Biochemist: The target is a type II toxin-antitoxin system PemK/MazF family toxin from bacteria.

Target sequence: MIINPGDFWVADIPFTDGSASKKRPVLVLWLDGQDVIVAAVTSAAPRTPADVSLVDWRTGGLRVPSTVRLSRLDCLEQFLLLFRLGHVSPADAQRLKDVWAAHIKPRF

Starting nanobody, numbered sequentially along the chain: QVQLQESGGGLVQAGGSLRLSCAASGNIDSLFAMGWYRQAPGKEREFVAGIHEEFTLYADSVKGRFTISRDNAKNTVYLQMNSLKPEDTAVYYCAANDKGSAQDYWGQGTQVTVSS

Co-folded model of the target and the binder:
Amino acid sequence: MIINPGDFWVADIPFTDGSASKKRPVLVLWLDGQDVIVAAVTSAAPRTPADVSLVDWRTGGLRVPSTVRLSRLDCLEQFLLLFRLGHVSPADAQRLKDVWAAHIKPRF
Amino acid sequence: QVQLQESGGGLVQAGGSLRLSCAASGNIDSLFAMGWYRQAPGKEREFVAGIHEEFTLYADSVKGRFTISRDNAKNTVYLQMNSLKPEDTAVYYCAANDKGSAQDYWGQGTQVTVSS
């Protein structure tokens, strides 16, 4: 399965101490060689201005109402993406782009 | 070089059962996660079930009816499909990703047809 920006995947994300890992949904933002940049997807409600509630989470292959946390980015090796769930809707993609442009930038 | 070979598809009446097998061969030591996807005519390929170590995941449409399992000695992943419905009719593909490359692997697919 080819990994594309805008895909939702279940990823195997190592804990920062390396002792274990957590399987969680992610949104693919872009590819970088053998790596992939992703944003965390959670069932929790939005907590910051960089959090985006998905409207079309079901058609994206997610199982519950979900939030993309654009402040929670990771760079993962591509093989850590385990299963492709689906793809972000055009409407949710636009919502994500709007929040990204407003909030995800260097402050220097 | 990894090859995936599906088997076990066929025609079955609604309410029936089938067991799909996906045997992996070749340089299999680098395989990481394995799973099943399906594609009905005119639809996009969709996730069905996946397995990685002890972790399993199911699409909502099959949860409670399908069970994925793995036999590491045979390098084979199984999909036990119970309580089959006509909407389960599709070509079922086995897929695996590889720790050593950016390439994933796919089988040729096996047809499952559920008649009412």
């Amino acid at each position: 399965m080819i990994i594309n920006p805008g895909d939702f995947w279940v990823a195997d994300i190592p804990f920062t101490d390396g002792s274990a890992s957590k399987k969680r949904p992610v949104l693919v933002l872009w590819l970088d060689g053998q790596d992939v940049i992703v944003a965390a997807v959670t069932s929790a409600a939005p907590r910051t201005p960089a959090d985006v509630s998905l409207v079309d989470w079901r058609t994206g292959g997610l199982r519950v109402p979900s939030t993309v946390r654009l402040s929670r980015l990771d760079c993962l090796e591509q093989f850590l993406l385990l299963f492709r769930l689906g793809h972000v809707s055009p409407a949710d993609a636009q919502r994500l782009k709007d929040v990204w442009a407003a909030h995800i930038k260097p402050r220097f | 070089q990894v090859q995936l070979q599906e088997s076990g598809g066929g025609l079955v009446q609604a309410g029936g059962s089938l067991r799909l097998s996906c045997a992996a061969s070749g340089n299999i030591d680098s395989l990481f996660a394995m799973g099943w996807y399906r594609q009905a005519p005119g639809k996009e390929r969709e996730f069905v079930a996946g397995i990685h170590e002890e972790f399993t995941l199911y699409a909502d449409s099959v949860k409670g009816r399908f069970t994925i399992s793995r036999d590491n000695a045979k390098n084979t992943v199984y999909l036990q499909m119970n309580s089959l419905k006509p909407e389960d009719t599709a070509v079922y593909y086995c897929a695996a990703n590889d720790k050593g490359s950016a390439q994933d692997y796919w089988g040729q697919g096996t047809q499952v047809t559920v008649s009412s």

Structural biologist: Every structure and binding effect here is computed from modelled interfaces, not measured.

Biochemist: Compare the binder carrying Gly50Glu and Leu57Gln with the starting design: which is predicted to bind more tightly?

Structural biologist: The starting design, by far. In CDR2, Leu57 rests against target Val10 and Phe83, and Gly50 grazes Phe83. The variant has no reliable pose. Polar groups may suit this greasy patch poorly, but either change could be responsible.

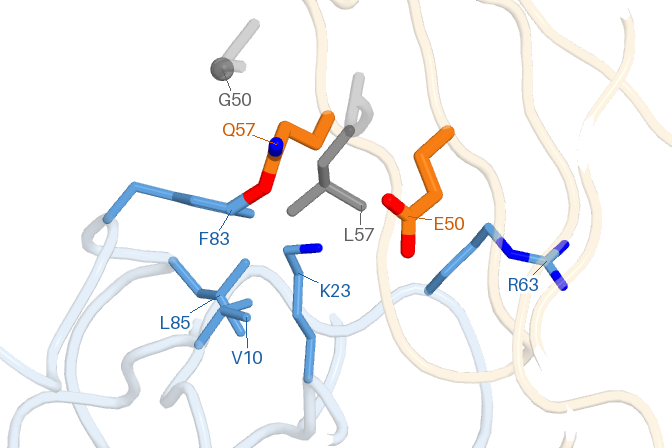
Leu57Gln and Gly50Glu near target Val10 and Phe83, with old side chains gray, new ones orange and target residues blue. The close-ups each come from a single predicted structure, whose polar contacts are dashed; the text follows the consensus of the predictions, so the two can differ.

Biochemist: Before I order Leu57Tyr with Gln103Lys, are they predicted to hurt binding?

Structural biologist: No, they're essentially neutral, so neither is kept. Tyr57 retains the contacts with target Val10 and Phe83, reaches Leu85, and hydrogen-bonds to Arg63. Position 103 in CDR3 makes no lasting contact either way. Binder Phe32 loses target Leu80, which may offset the gains.

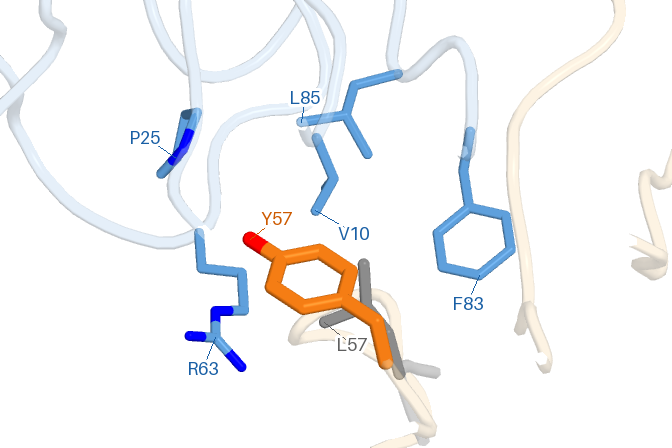
Leu57Tyr among target Val10, Arg63, Phe83 and Leu85.

Biochemist: Consider Ala33Phe with Met34Tyr. Do they raise, lower or preserve predicted binding?

Structural biologist: They lower it sharply. In CDR1, Ala33 sits against target Leu82 and Phe83, while Met34 only brushes Phe83. With both rings added, no trustworthy pose emerges, perhaps because of crowding.

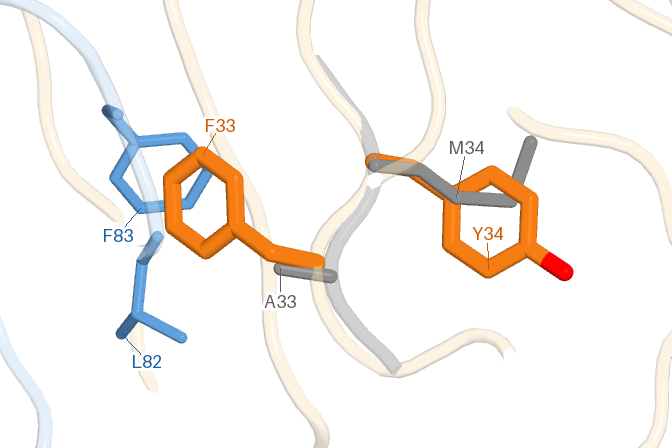
Ala33Phe and Met34Tyr laid onto the earlier pose, beside target Leu82 and Phe83.

Biochemist: Would Leu31Ile with Leu57Tyr give me a better predicted binder?

Structural biologist: Yes, and it becomes the running best. Tyr57 again extends from target Val10 and Phe83 to Arg63 and Leu85, plausibly because a ring covers more surface. Neither residue at CDR1 position 31 holds a target contact, so contacts don't explain why this pairing beats the earlier tyrosine variant.

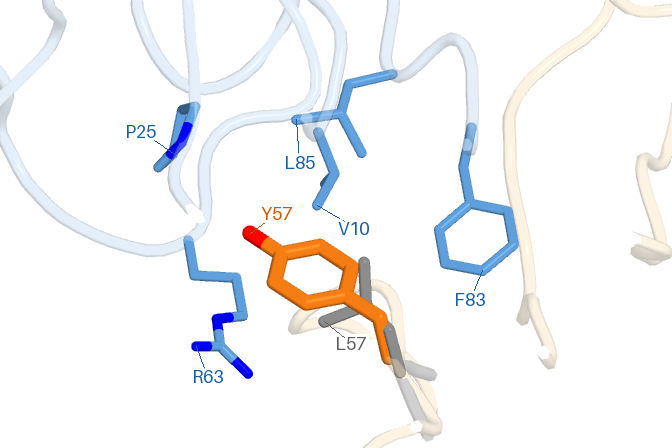
Leu57Tyr with target Val10, Pro25, Arg63, Phe83 and Leu85.

Biochemist: True or false: relative to the running best, Phe32Leu with Gly50Leu would favor predicted binding.

Structural biologist: False; they strongly disfavor it. Phe32 in CDR1 lies against target Phe79 and Leu82, and Gly50 skims Phe83. The variant finds no convincing pose. Leucine's branched side chain might fit poorly at 50, though the lost ring could also matter.

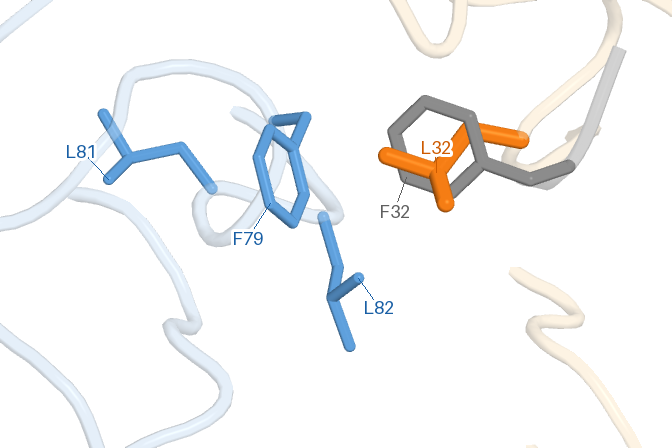
Phe32Leu laid onto the earlier pose, near target Phe79, Leu81 and Leu82.

Biochemist: Is predicted binding enhanced by Phe55Arg with Tyr57Asn?

Structural biologist: No, it's greatly diminished, with no dependable pose. These CDR2 rings together cover target Val10, Lys23, Arg63, Leu82, Phe83 and Leu85. Polar replacements probably sacrifice that packing, and arginine could be repelled by Lys23.

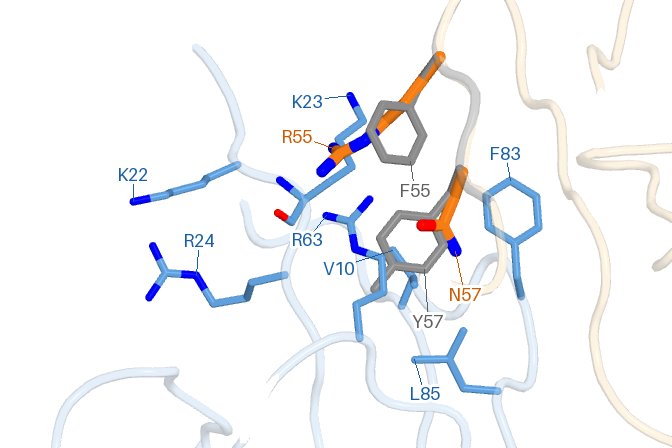
Phe55Arg and Tyr57Asn laid onto the earlier pose, near target Val10, Lys23, Arg63 and Phe83.

Biochemist: Which should bind more tightly, the running best or a variant with Phe32Tyr and Tyr57Leu?

Structural biologist: Neither; they look equivalent in the prediction, so the running best stays. Tyr32 keeps target Phe79 and Leu82, adds Leu80, and hydrogen-bonds to Asp12. Leu57 retreats to Val10 alone. The gain and loss may cancel.

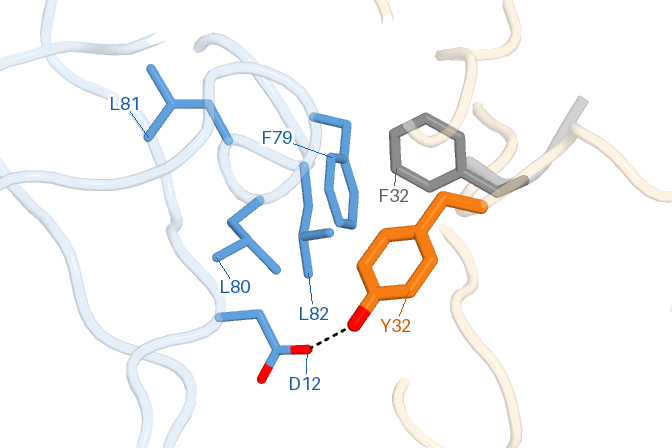
Phe32Tyr beside target Asp12, Phe79, Leu80 and Leu82.

Biochemist: If I order His52Phe with Tyr57Asn, is binding expected to suffer?

Structural biologist: Yes, badly. His52 in CDR2 leans on target Leu82, and Tyr57 spans the patch around Val10. The variant has no credible pose. Asn57 features in a second collapse, suggesting it is too small and polar, but it is never tested alone.

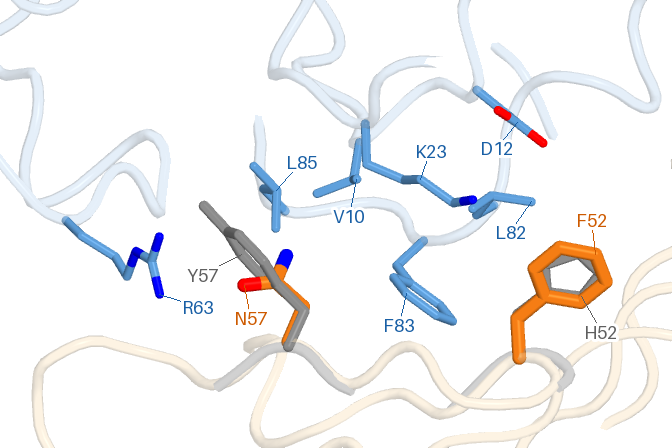
Tyr57Asn and His52Phe laid onto the earlier pose, near target Val10, Leu82 and Phe83.

Biochemist: What do Phe32Ile and Tyr58Ser do to predicted binding: raise, lower or preserve it?

Structural biologist: They preserve it, and aren't adopted. Ile32 holds target Phe79 but lets go of Leu82, so a ring seems dispensable there. CDR2 position 58 only grazes target Arg63 with either side chain.

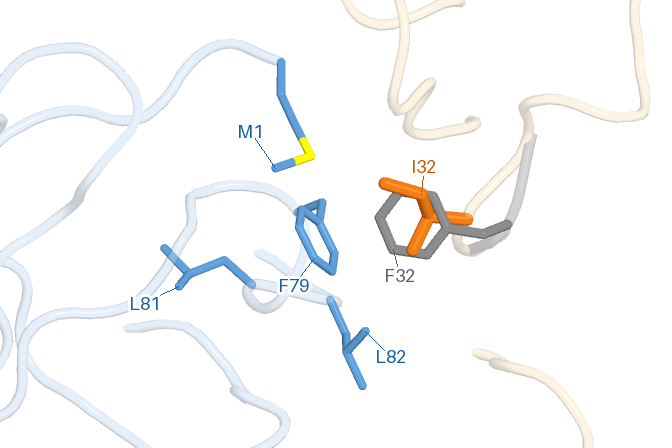
Phe32Ile near target Met1, Phe79 and Leu82.

Biochemist: Would ordering Ala102Leu with Asp104Gln get me a better predicted binder?

Structural biologist: Yes, and both CDR3 changes join the running best. Ala102 hardly reaches target Ile2, whereas Leu102 packs against Gln34 and makes a backbone-to-backbone hydrogen bond with Met1. Position 104 moves from Ile2 to Met1. Together they may seat the loop better against the target's N-terminus.

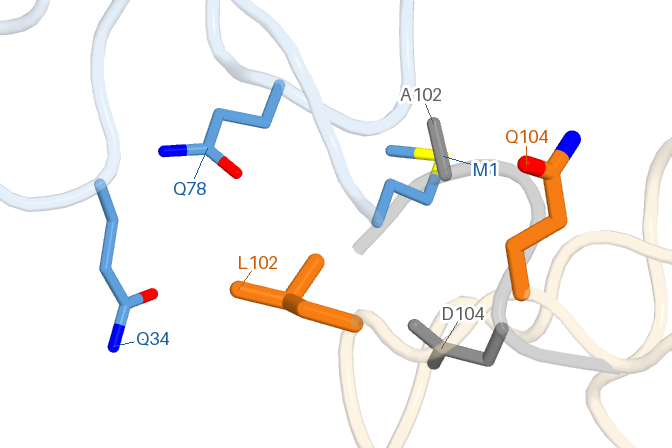
Ala102Leu and Asp104Gln by target Met1, Gln34 and Gln78, with the old binder laid onto the new pose.

Biochemist: True or false: Gly50Asn with Leu102Ile should favor binding.

Structural biologist: False; predicted binding falls steeply, and no pose is reliable. Asparagine would bring a polar amide near target Phe83, while isoleucine's branch next to the backbone might disturb the hydrogen bond to Met1. I can't separate the two.

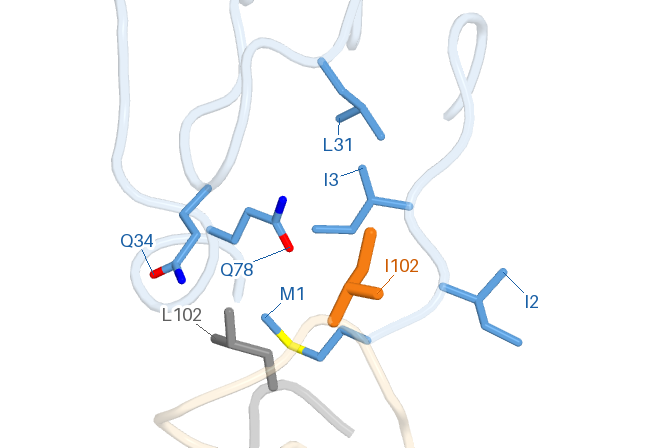
Leu102Ile laid onto the earlier pose, near target Met1, Ile2 and Gln34.

Biochemist: Do Gly50Trp and Phe55Ile enhance predicted binding?

Structural biologist: No, they diminish it greatly, and the pose shifts. Trp50 meets target Leu82 and hydrogen-bonds to Asp12, where glycine skimmed Phe83. Ile55 keeps Lys23 but loses Val10, Leu82 and Phe83. The bulky indole may displace the binder, so a new hydrogen bond is no guarantee.

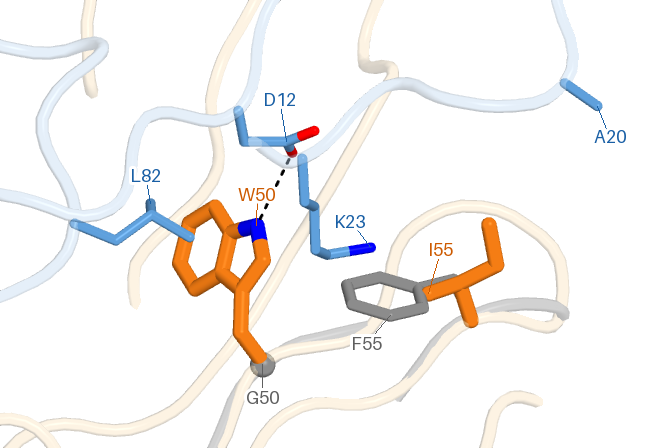
Phe55Ile and Gly50Trp near target Asp12, Lys23 and Leu82, with the old binder laid onto the new pose.

Biochemist: Compare Ser30Gly plus Gly100Ala with the running best: which is the tighter predicted binder?

Structural biologist: Neither, so the running best stands. These CDR1 and CDR3 positions have no stable target contact before or after, which fits the outcome.

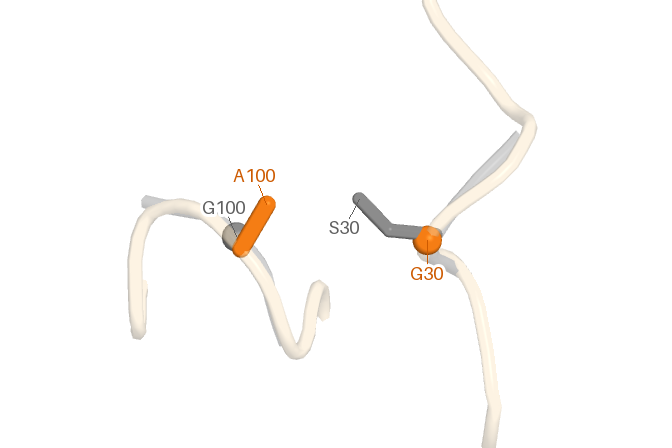
Ser30Gly and Gly100Ala, with no target residue close enough to draw.

Biochemist: Before Gly50Met and Tyr58Leu go on the order sheet, are they predicted to hurt binding?

Structural biologist: No, they actually help, and both are carried forward. Met50 packs against target Phe83, which glycine only brushed; an unbranched, flexible, nonpolar chain may fit where the earlier replacements could not. Leu58 still just grazes Arg63. Binder Glu53 gains a salt bridge to target Lys23, Tyr37 reaches Phe83, and Tyr57 reaches Pro25, although Phe32 and Phe55 shed some packing. Neither change earns sole credit.

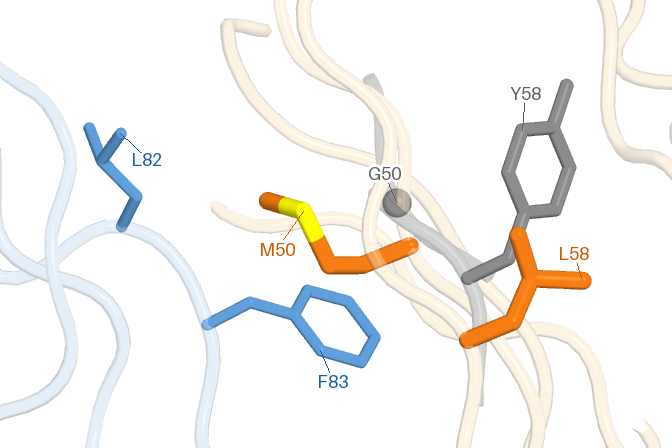
Gly50Met and Tyr58Leu with target Leu82 and Phe83.

Biochemist: Take Glu53Arg with Leu102Phe. Is predicted binding raised, lowered or preserved?

Structural biologist: Lowered. Arg53 in CDR2 forfeits the salt bridge to target Lys23. Phe102 keeps leucine's current contacts, the Met1 backbone bond and packing on Phe79, and adds Gln78. That makes the charge reversal the likelier cause.

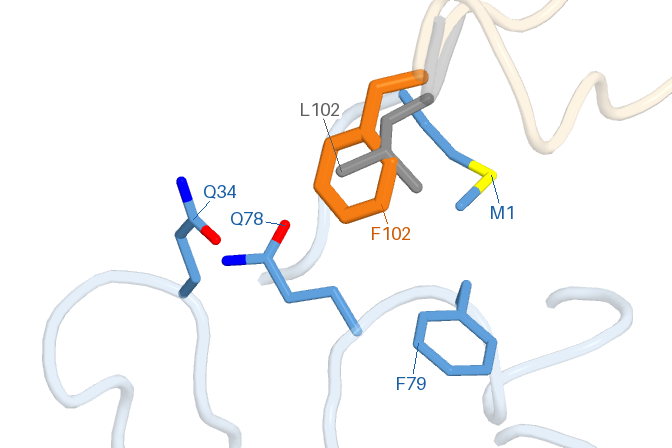
Leu102Phe among target Met1, Gln34, Gln78 and Phe79.

Biochemist: Would Asp29Ser with Glu53Pro make a better predicted binder?

Structural biologist: No, a far worse one. CDR1 position 29 stays clear of the target. Pro53 loses the salt bridge to target Lys23, and although binder Glu54 takes it over, Tyr57 loses target Leu62 and Ala95 loses Phe83. Proline may distort CDR2.

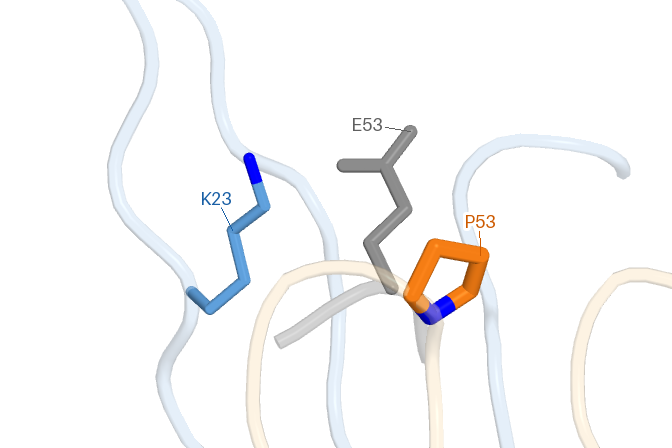
Glu53Pro near target Lys23.

Biochemist: True or false: His52Val with Gly100Ser would favor predicted binding.

Structural biologist: False; they disfavor it heavily, leaving no convincing pose. His52 rests on target Leu82, whereas Gly100 has no steady partner. I suspect the shorter, branched valine, though a change in CDR3's shape is also possible.

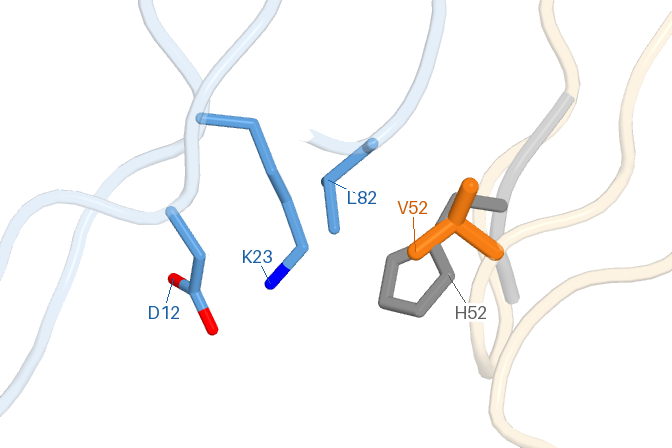
His52Val near target Asp12, Lys23 and Leu82.

Biochemist: Is predicted binding enhanced by Glu53Pro with Gly100Ser?

Structural biologist: No, it's much diminished. Ser100 stays off the target. Binder Glu54 again replaces Glu53 at target Lys23, while Tyr57 loses Pro25 and Leu62, and Ala33 loses Leu82. With proline common to two large losses, backbone geometry probably matters alongside charge.

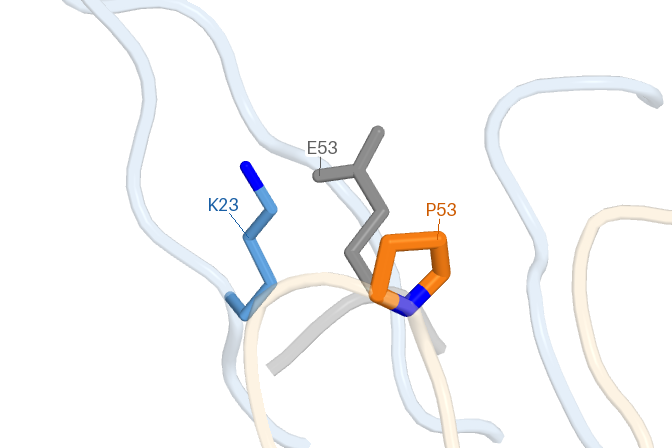
Glu53Pro beside target Lys23.

Biochemist: Which is predicted to bind more tightly, Gly100Ser with Gln103Lys or the running best?

Structural biologist: Neither; they look equivalent, and the changes are dropped. Position 100 remains out of contact, and 103 only brushes target Met1 either way. Since Ser100 is tolerated here, Val52 and Pro53 probably caused the losses in the previous two steps.

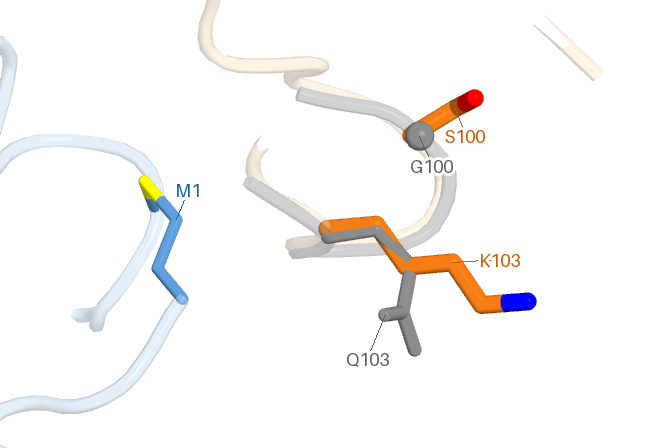
Gln103Lys and Gly100Ser, with target Met1.

Biochemist: Which design comes out best overall?

Structural biologist: The one carrying Leu31Ile, Gly50Met, Leu57Tyr, Tyr58Leu, Ala102Leu and Asp104Gln. It is predicted to bind far better than the start, with a confidently modelled interface.

Final sequence: QVQLQESGGGLVQAGGSLRLSCAASGNIDSIFAMGWYRQAPGKEREFVAMIHEEFTYLADSVKGRFTISRDNAKNTVYLQMNSLKPEDTAVYYCAANDKGSLQQYWGQGTQVTVSS

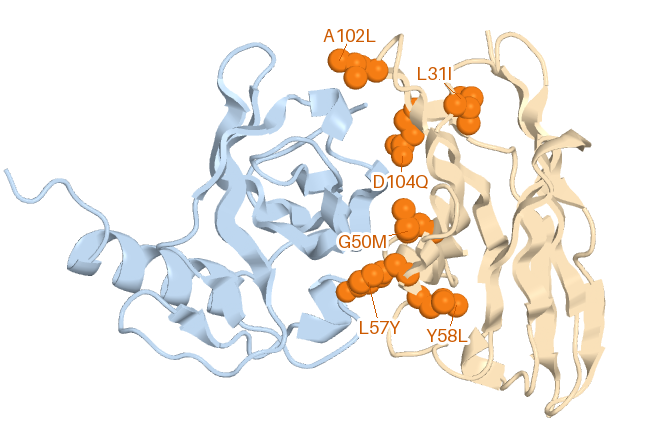
The whole final complex, with the target pale blue, the binder pale orange and side chains differing from the start as orange spheres.

Biochemist: What does this target want from a binder?

Structural biologist: The predictions favor close nonpolar coverage of target Val10, Leu82, Phe83 and Leu85. On the binder, that means flexible Met50 and framework Tyr37 and Phe47 against Phe83; Phe32, small Ala33 and His52 against Leu82; and rings at 55 and 57 over Val10, although leucine can serve at 57.

Around that patch, they favor Glu53 paired with target Lys23, framework Asp60 paired with target Arg58, and CDR3 hydrogen bonds to the target backbone, from Asn97 to Leu82 and Leu102 to Met1. Binder positions 30, 32, 58, 100 and 103 appear more forgiving.

They disfavor proline or arginine at 53, and variants with small polar residues at 57, replacements for His52 or Phe55, rings at 33 and 34, or polar, branched or very bulky residues at 50. Because the changes come in pairs, these individual preferences remain inferences.